Student: What chemical problem does this site pose? The target is a bacterial SnoaL-like domain-containing protein: MLTRVAAGALQDPAMSASQPNQDESAIRGLVEVLVRAIRTKDADLAMSVFAPEVESFDLGPGLRHGGGKPFHDRWCKLFEAYRGEIDYDVHDWVVWVGSDIAFSHSLNRTGGTSPAGEMMQRWVRWTACYRRVDGRWRIVHEHVSVPADLKSGRAMLDQQPPQGTRAA

The starting binder is a nanobody, numbered sequentially along its chain: QVQLQESGGGLVQAGGSLRLSCAASGSTFSILVLGWYRQAPGKQRELVAVIGSKGPISADSVKGRFTISRDNAKNTVYLQMDSLRPEDTAVYYCNAQALREGISDYWGQGTQVTVSS

Folding the sequences together gives this model.
Amino acid sequence: MLTRVAAGALQDPAMSASQPNQDESAIRGLVEVLVRAIRTKDADLAMSVFAPEVESFDLGPGLRHGGGKPFHDRWCKLFEAYRGEIDYDVHDWVVWVGSDIAFSHSLNRTGGTSPAGEMMQRWVRWTACYRRVDGRWRIVHEHVSVPADLKSGRAMLDQQPPQGTRAA
Amino acid sequence: QVQLQESGGGLVQAGGSLRLSCAASGSTFSILVLGWYRQAPGKQRELVAVIGSKGPISADSVKGRFTISRDNAKNTVYLQMDSLRPEDTAVYYCNAQALREGISDYWGQGTQVTVSS
């Protein structure tokens, strides 16, 4: 049962307590850890926000990617594509939180410098799905995408948000 | 498996300092991240600070007051807690996240920190 939308279902007792949503704060903290891990190129820390059973739909080859060492290696390869720190921001972040399942969506900006010194920036759509197990939230699924041009069949890598977005 | 042993908790007056230690033993070669979490009475466990291979991240509520560090050779993580406040009172748990057939969490038994006004 989601706590952000009045859907006509019985309300969760935690909602009636009027506490700031500690689950939402925990999930926001998890995302902040991921953002810092990406900015500093810390693949170990990036892995820490994902559940062992994670399934990732991401850009690049492969329809899906599981957790474990191959996922860690993919983070390392991503980080090797940048010289120095990575600019990484999560914008227009919206989260819906149930008792043990949540999901979020946002527009994420990745920027930085290539190994050859060229400036790079890309906006992607990010959906993340979370589970709470033993009082701890983790990402169990994510989907990263860019729009596709149906006429050409090409990924539209240079799309930008239509008017100013807000960083989370 | 990984075993974690916390030490350093206790009673301290507001404004004081404590240093927590957590030593990891067992199959420690797979540890990716070490960290500290805390749980106050009636609240859920919350992140205090974590440290991977590149450096620390601390929660906003403790930033500037708490410093996490690690000794990779000993697989030990420390939490230096300065300028302690009564709201820091909680059981503090050490956490290790290891890459073994996925990411596994290991927790210590916890150490009580009590900050009196």

Tutor: The site mixes acidic, basic and nonpolar groups, so a binder must cover the greasy parts while satisfying the charges beside them. On the target, Asp42 and Asp44 lie near Leu45 and Met47, while a strand presents Arg136 and Arg138. Every structure and binding outcome here is computed rather than measured. Each trial is compared with the best design so far, the parent sequence.

Student: Does swapping the binder's Gly52 to Leu, in CDR2, improve binding?

Tutor: No, the prediction is a large regression. Gly52 only grazes the target's Asp42, and with leucine no reliable binding arrangement emerges. There may be too little room for its side chain.

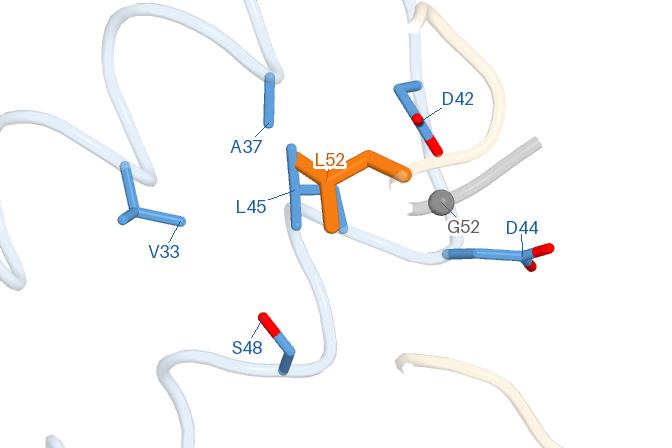
Gly52 to Leu, overlaid on the parent pose near target Asp42 and Leu45, with the old side chain gray, the new one orange and target residues blue. The close-ups each come from a single predicted structure, whose polar contacts are dashed; the description keeps to bonds found in a majority of the models.

Student: How would you categorise Val33 to Thr, in CDR1?

Tutor: As strongly affinity-reducing in the prediction. The binder's Val33 rests against target Asp44, Leu45 and Ser48, whereas the variant cannot be placed with confidence. Threonine has nearly the same shape, so burying its hydroxyl is the likely cost.

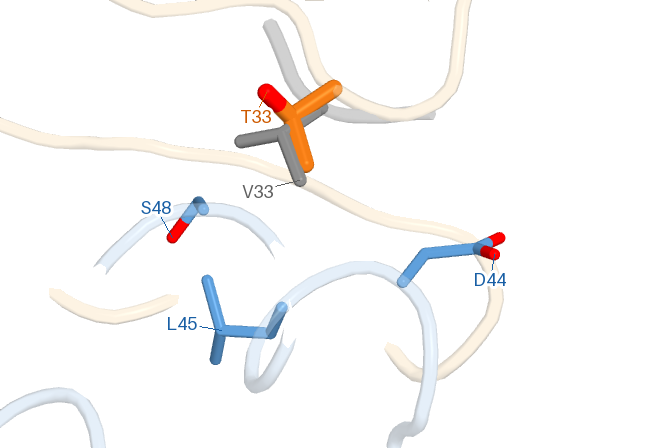
Val33 to Thr beside target Asp44, Leu45 and Ser48.

Student: How does the binder fare with Val33 to Asp, Gly52 to Ala and Gly102 to Phe?

Tutor: It is predicted to bind more weakly than the parent sequence, with no dependable pose. The swaps put a charge at the Val33 contact and enlarge two glycines, including Gly102 in CDR3, which brushes target Pro52. Their effects cannot be separated.

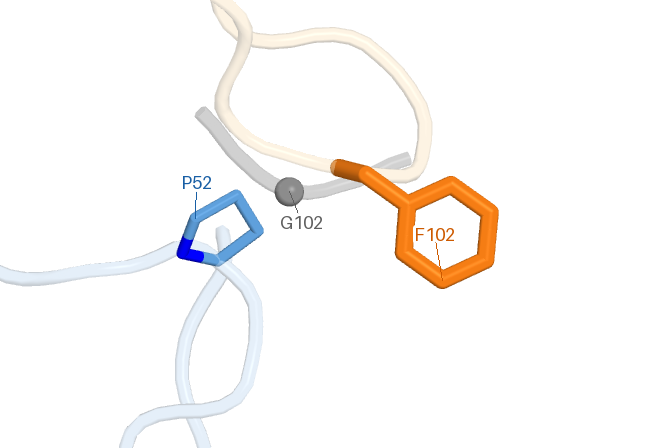
Gly102 to Phe, overlaid on the parent pose near target Pro52.

Student: Is binding impaired by Leu32 to Ile, Ile57 to Asp and Gly102 to Ser?

Tutor: Yes, predicted binding is impaired, and the placement becomes uncertain. In the parent sequence, Leu32 in CDR1 meets target Asp44, and Ile57 in CDR2 meets target Arg36 and Leu45. A charge at that nonpolar contact is a suspect, but this trial does not isolate it.

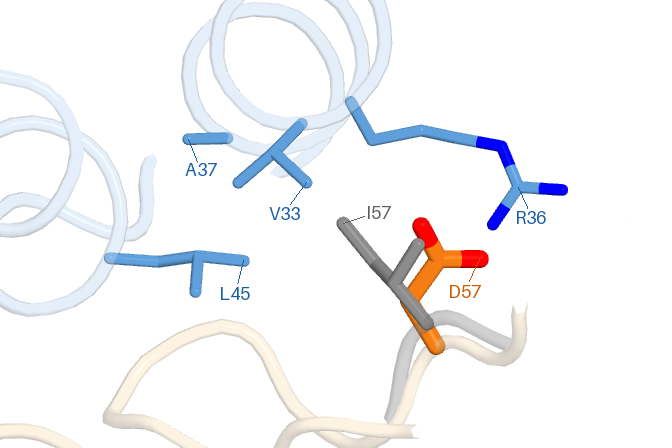
Ile57 to Asp, overlaid on the parent pose near target Val33, Arg36 and Leu45.

Student: Is Gln97 to Leu, in CDR3, an improvement?

Tutor: Yes, a large predicted improvement, and it enters the parent sequence. Glutamine lies against target Ser48; leucine keeps that contact and adds Met47. A hydrocarbon probably suits the methionine better than a polar amide does. Nearby, the binder's Ile103 replaces Leu99 against target Gly68.

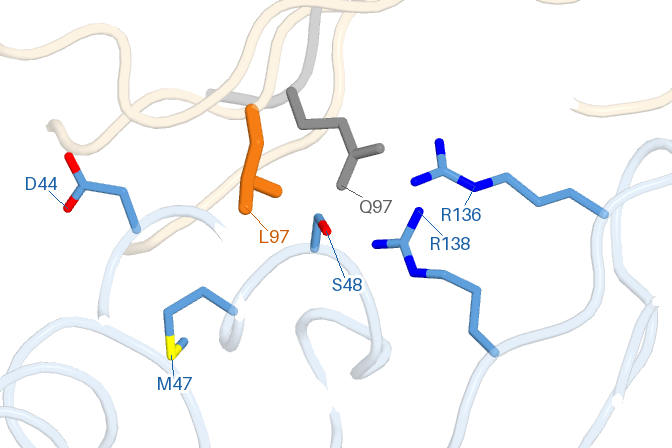
Gln97 to Leu beside target Met47 and Ser48.

Student: Which category fits Val33 to Leu, Lys54 to Gln and Gly55 to Asn?

Tutor: Strongly affinity-reducing, as modelled, with no credible complex. The swaps enlarge the binder's Val33, remove the charge from Lys54 beside target Lys41 and Asp42, and add an amide where Gly55 skims Asp42. Any of them could contribute.

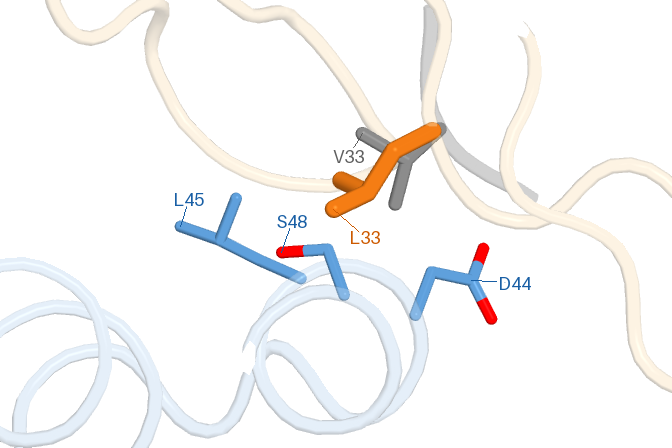
Val33 to Leu, overlaid on the parent pose near target Asp44, Leu45 and Ser48.

Student: How does Ser104 to Ala, in CDR3, compare with the parent sequence?

Tutor: It is expected to bind about equally well and is not kept. Neither residue makes lasting contact with the target, which may explain the indifference, although the binder's Ile103 loses touch with target Met47.

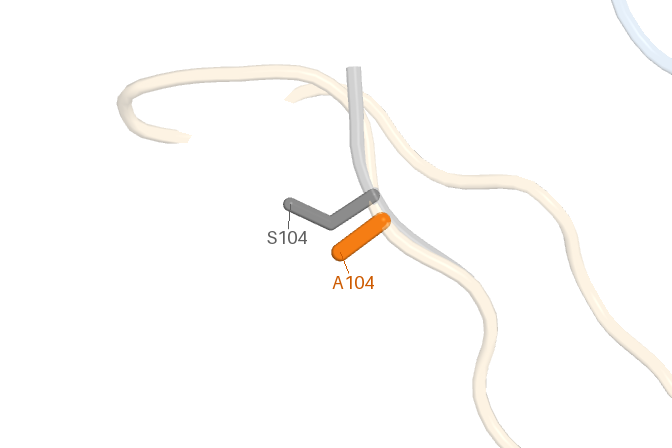
Ser104 to Ala, with no target residue close enough to be drawn.

Student: Does Ile57 to Asp on its own impair binding?

Tutor: Yes, severely in the prediction. Isoleucine covers the target's Val33, Arg36 and Leu45, while aspartate gives no trustworthy pose. The arginine might seem to invite an acid, but nonpolar packing appears to matter more here.

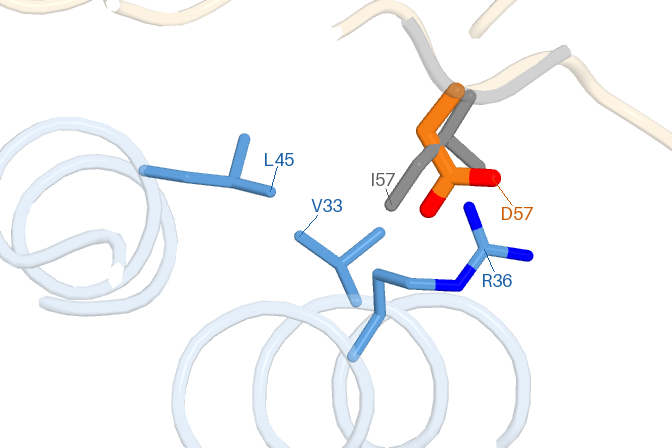
Ile57 to Asp, overlaid on the parent pose near target Val33, Arg36 and Leu45.

Student: Do Ala98 to Val, Glu101 to Arg and Ile103 to Val, all in CDR3, improve binding?

Tutor: Yes, they give a predicted improvement, and all three are carried forward. Binder positions 98 and 101 have no steady target contact before or after. Val103 keeps target Gly68 but gives up Met47, which the binder's Leu32 now reaches. These contacts do not clearly explain the gain, and no single swap can take credit.

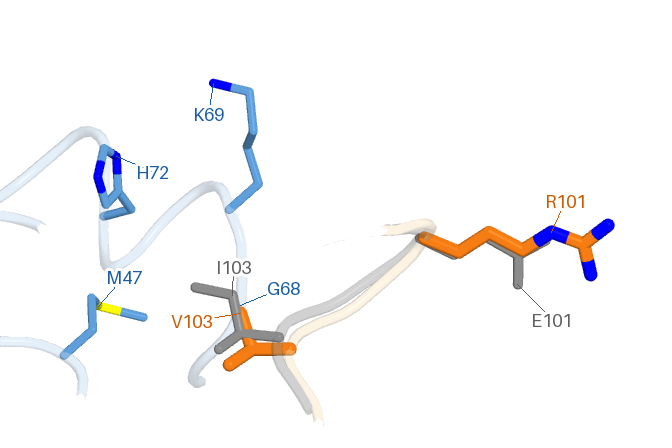
Ile103 to Val and Glu101 to Arg near target Met47, Gly68, Lys69 and His72.

Student: How would you classify Gly55 to Ser, in CDR2?

Tutor: As affinity-enhancing in the prediction, so it joins the parent sequence. Where glycine hardly reaches target Asp42, serine hydrogen-bonds to Thr40 and Asp42, adds a backbone bond to Asp42, and nestles against Arg36 and Thr40. A small hydroxyl seems well matched to this polar corner.

The binder's Lys54 also gains a hydrogen bond to the backbone of target Lys41, and its Val50 and Ile57 reach target Val33 and Glu32, respectively. In exchange, its Asn95 loses a hydrogen bond to target Arg136, and Val103 leaves target Gly68.

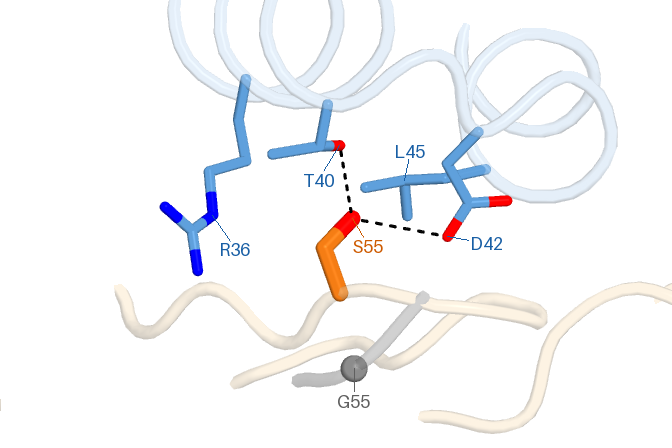
Gly55 to Ser beside target Arg36, Thr40 and Asp42.

Student: How does a variant with Gly52 to Tyr, Lys54 to Gln and Val103 to Tyr bind?

Tutor: Far more weakly than the parent sequence, by prediction, and without a convincing pose. One ring goes where Gly52 grazes target Asp42 and Leu45, another where Val103 now meets target Pro52, and Lys54 loses its charge. Crowding is plausible, but the blame cannot be assigned.

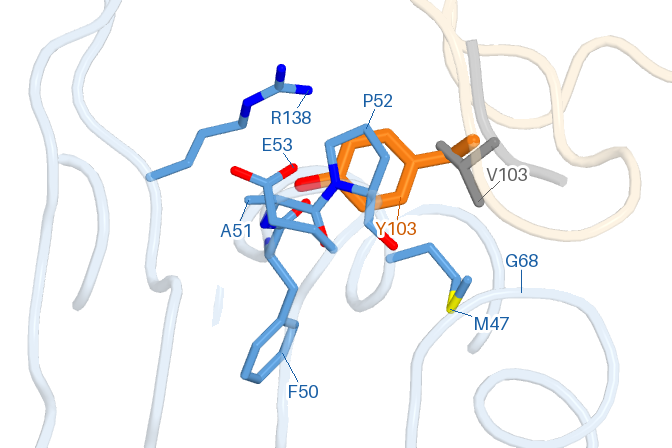
Val103 to Tyr, overlaid on the parent pose near target Met47, Pro52 and Gly68.

Student: Is binding impaired by Gly52 to Tyr alone?

Tutor: Yes, the predicted loss is large, and the pose is again unresolved. This swap suffices without the other two. As with leucine, the binder's CDR2 probably lies too close to target Asp42 and Leu45 to admit the bulk.

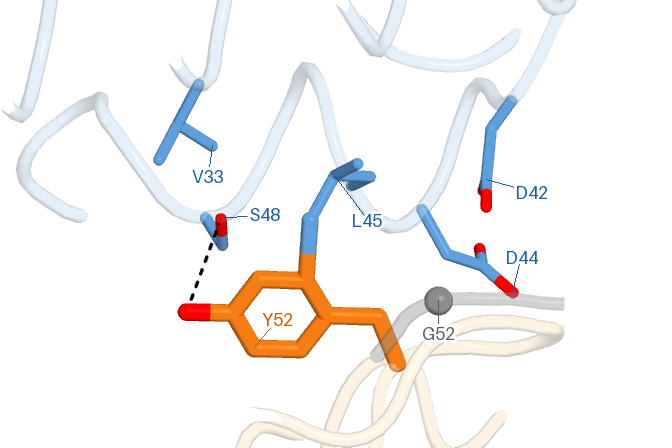
Gly52 to Tyr, overlaid with target Asp42, Asp44 and Leu45.

Student: Is Asp105 to Gly, in CDR3, an improvement?

Tutor: No, it is a large computed regression. Aspartate forms salt bridges with target Arg136 and Arg138, while glycine holds no stable contact. The binder's Asn95 regains its hydrogen bond to Arg136, but that apparently cannot replace the charge pairing.

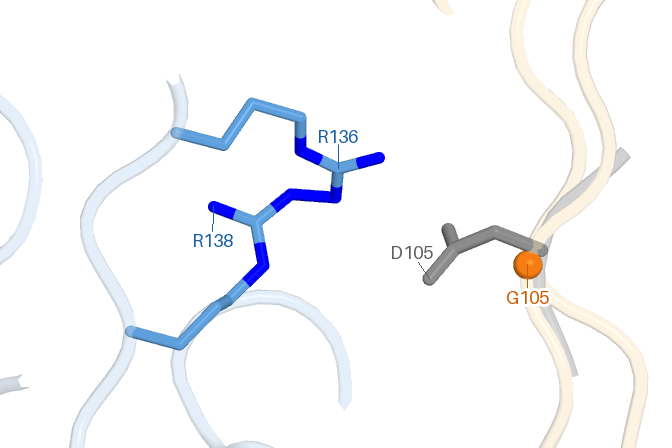
Asp105 to Gly beside target Arg136 and Arg138.

Student: How would you categorise Val50 to Ile, Gly52 to Arg and Ile57 to Leu, all in CDR2?

Tutor: As sharply affinity-reducing in the model, with no well-defined complex. The binder's Val50 and Ile57 both lie against the target's Val33, so these swaps could disturb that packing. Arginine at binder position 52 also fits the crowding explanation, though it is not tested alone.

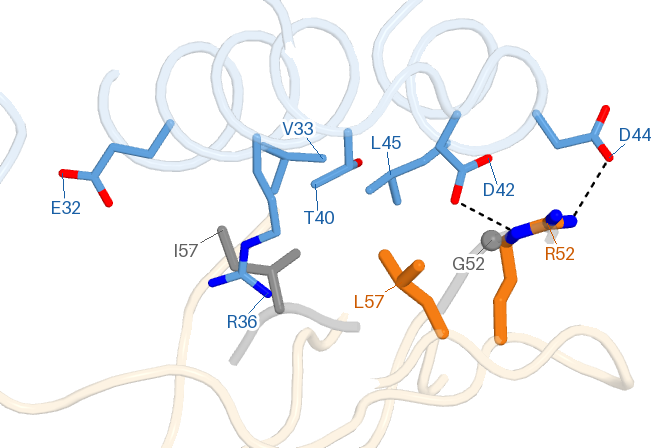
Gly52 to Arg and Ile57 to Leu near target Val33, Arg36, Asp42 and Leu45.

Student: How do Pro56 to Leu, Ile57 to Val and Leu97 to Met compare with the parent sequence?

Tutor: Predicted binding is about the same, and they are not kept. Leu56 loses proline's backbone hydrogen bond to target Arg36. Val57 retains target Val33 and Arg36 but drops Glu32, and Met97 still covers target Met47 and Ser48. New hydrogen bonds, from binder Ser53 to target Asp44 and between the backbones of binder Arg101 and target Lys69, may offset the losses.

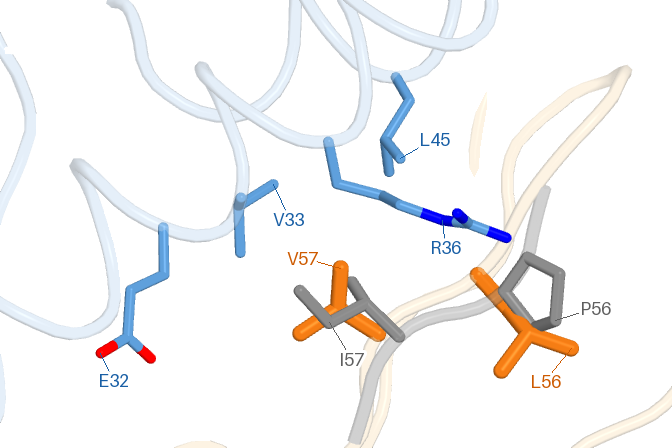
Ile57 to Val and Pro56 to Leu near target Glu32, Val33, Arg36 and Leu45.

Student: Is binding impaired by Ser53 to Pro, Ile57 to Leu and Asp105 to Gln?

Tutor: Yes, heavily in the prediction, and no pose is secure. Proline lacks the hydroxyl and backbone NH with which serine can bond to target Asp42, leucine reshapes the contact with target Val33, and glutamine cannot form the salt bridges. Their separate costs are unknown.

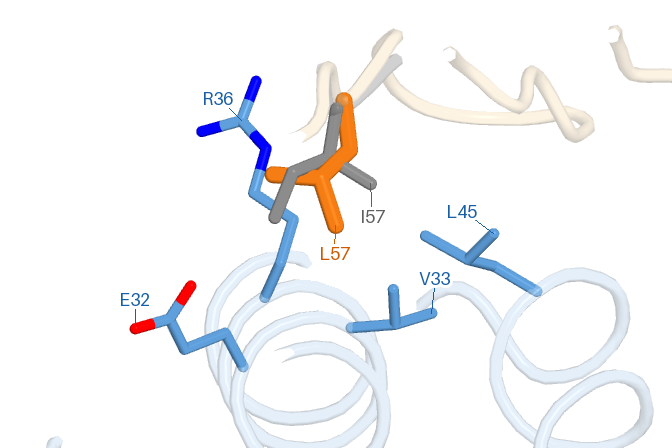
Ile57 to Leu, overlaid on the parent pose near target Glu32, Val33 and Arg36.

Student: Does Lys54 to Glu, in CDR2, improve binding?

Tutor: No, a large regression is predicted, with no reliable placement. Lysine bonds to the backbone of target Lys41 and sits against Asp42, to which its own backbone also bonds. Losing a positive donor there probably hurts, and glutamate may add repulsion from Asp42.

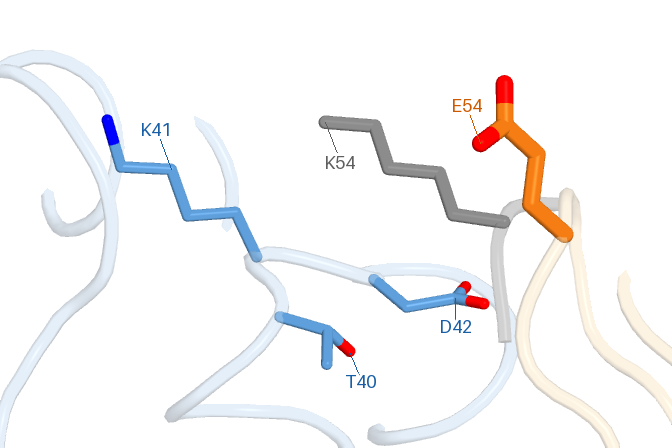
Lys54 to Glu beside target Thr40, Lys41 and Asp42.

Student: Which category fits Val33 to Met, Lys54 to Asp and Val103 to Ile?

Tutor: Strongly affinity-reducing, as computed, with the pose left uncertain. Isoleucine at binder position 103 is accommodated in earlier parents, so suspicion falls more on the longer side chain near target Leu45 and the acid beside target Asp42. Neither is isolated here.

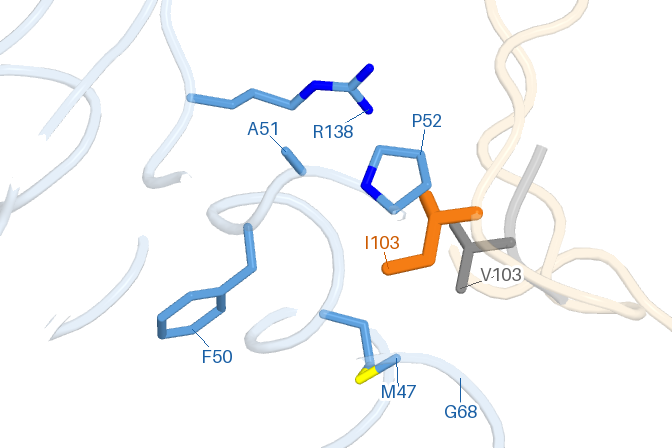
Val103 to Ile, overlaid on the parent pose near target Met47, Pro52 and Gly68.

Student: Which design is best overall?

Tutor: The one carrying Gly55 to Ser, Gln97 to Leu, Ala98 to Val, Glu101 to Arg and Ile103 to Val. It is predicted to bind far better than the start, with a confidently modelled interface. Its sequence is: QVQLQESGGGLVQAGGSLRLSCAASGSTFSILVLGWYRQAPGKQRELVAVIGSKSPISADSVKGRFTISRDNAKNTVYLQMDSLRPEDTAVYYCNALVLRRGVSDYWGQGTQVTVSS

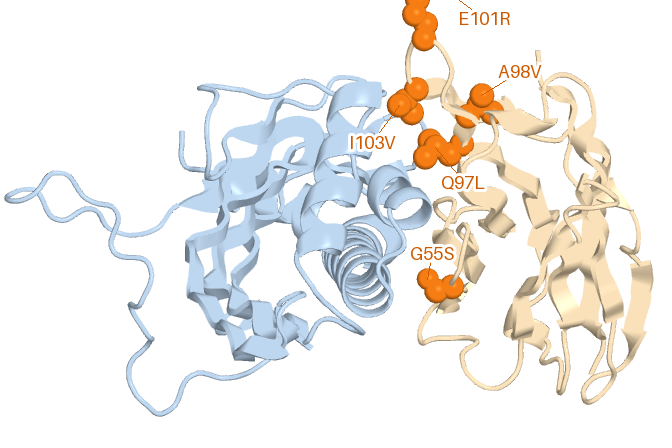
The final complex, with the target pale blue, the binder pale orange and side chains that differ from the start as orange spheres.

Student: What does this target want from a binder?

Tutor: The predictions favor nonpolar packing flanked by matched polar groups. On the binder, that means a compact Val33 against target Leu45, a nonpolar residue at 57 against target Val33 and Arg36, and leucine, or perhaps methionine, at 97 against target Met47.

Around target Asp42, they favor the hydrogen bonds of binder Ser53, Lys54 and Ser55, with glycine kept at 52. Binder Asp105 supplies the negative charge for target Arg136 and Arg138, while framework Tyr37 and Gln44 keep hydrogen bonds that no trial tests. They disfavor bulk at binder position 52, polarity at 33, acids at 54 or 57, and removing the acid at 105.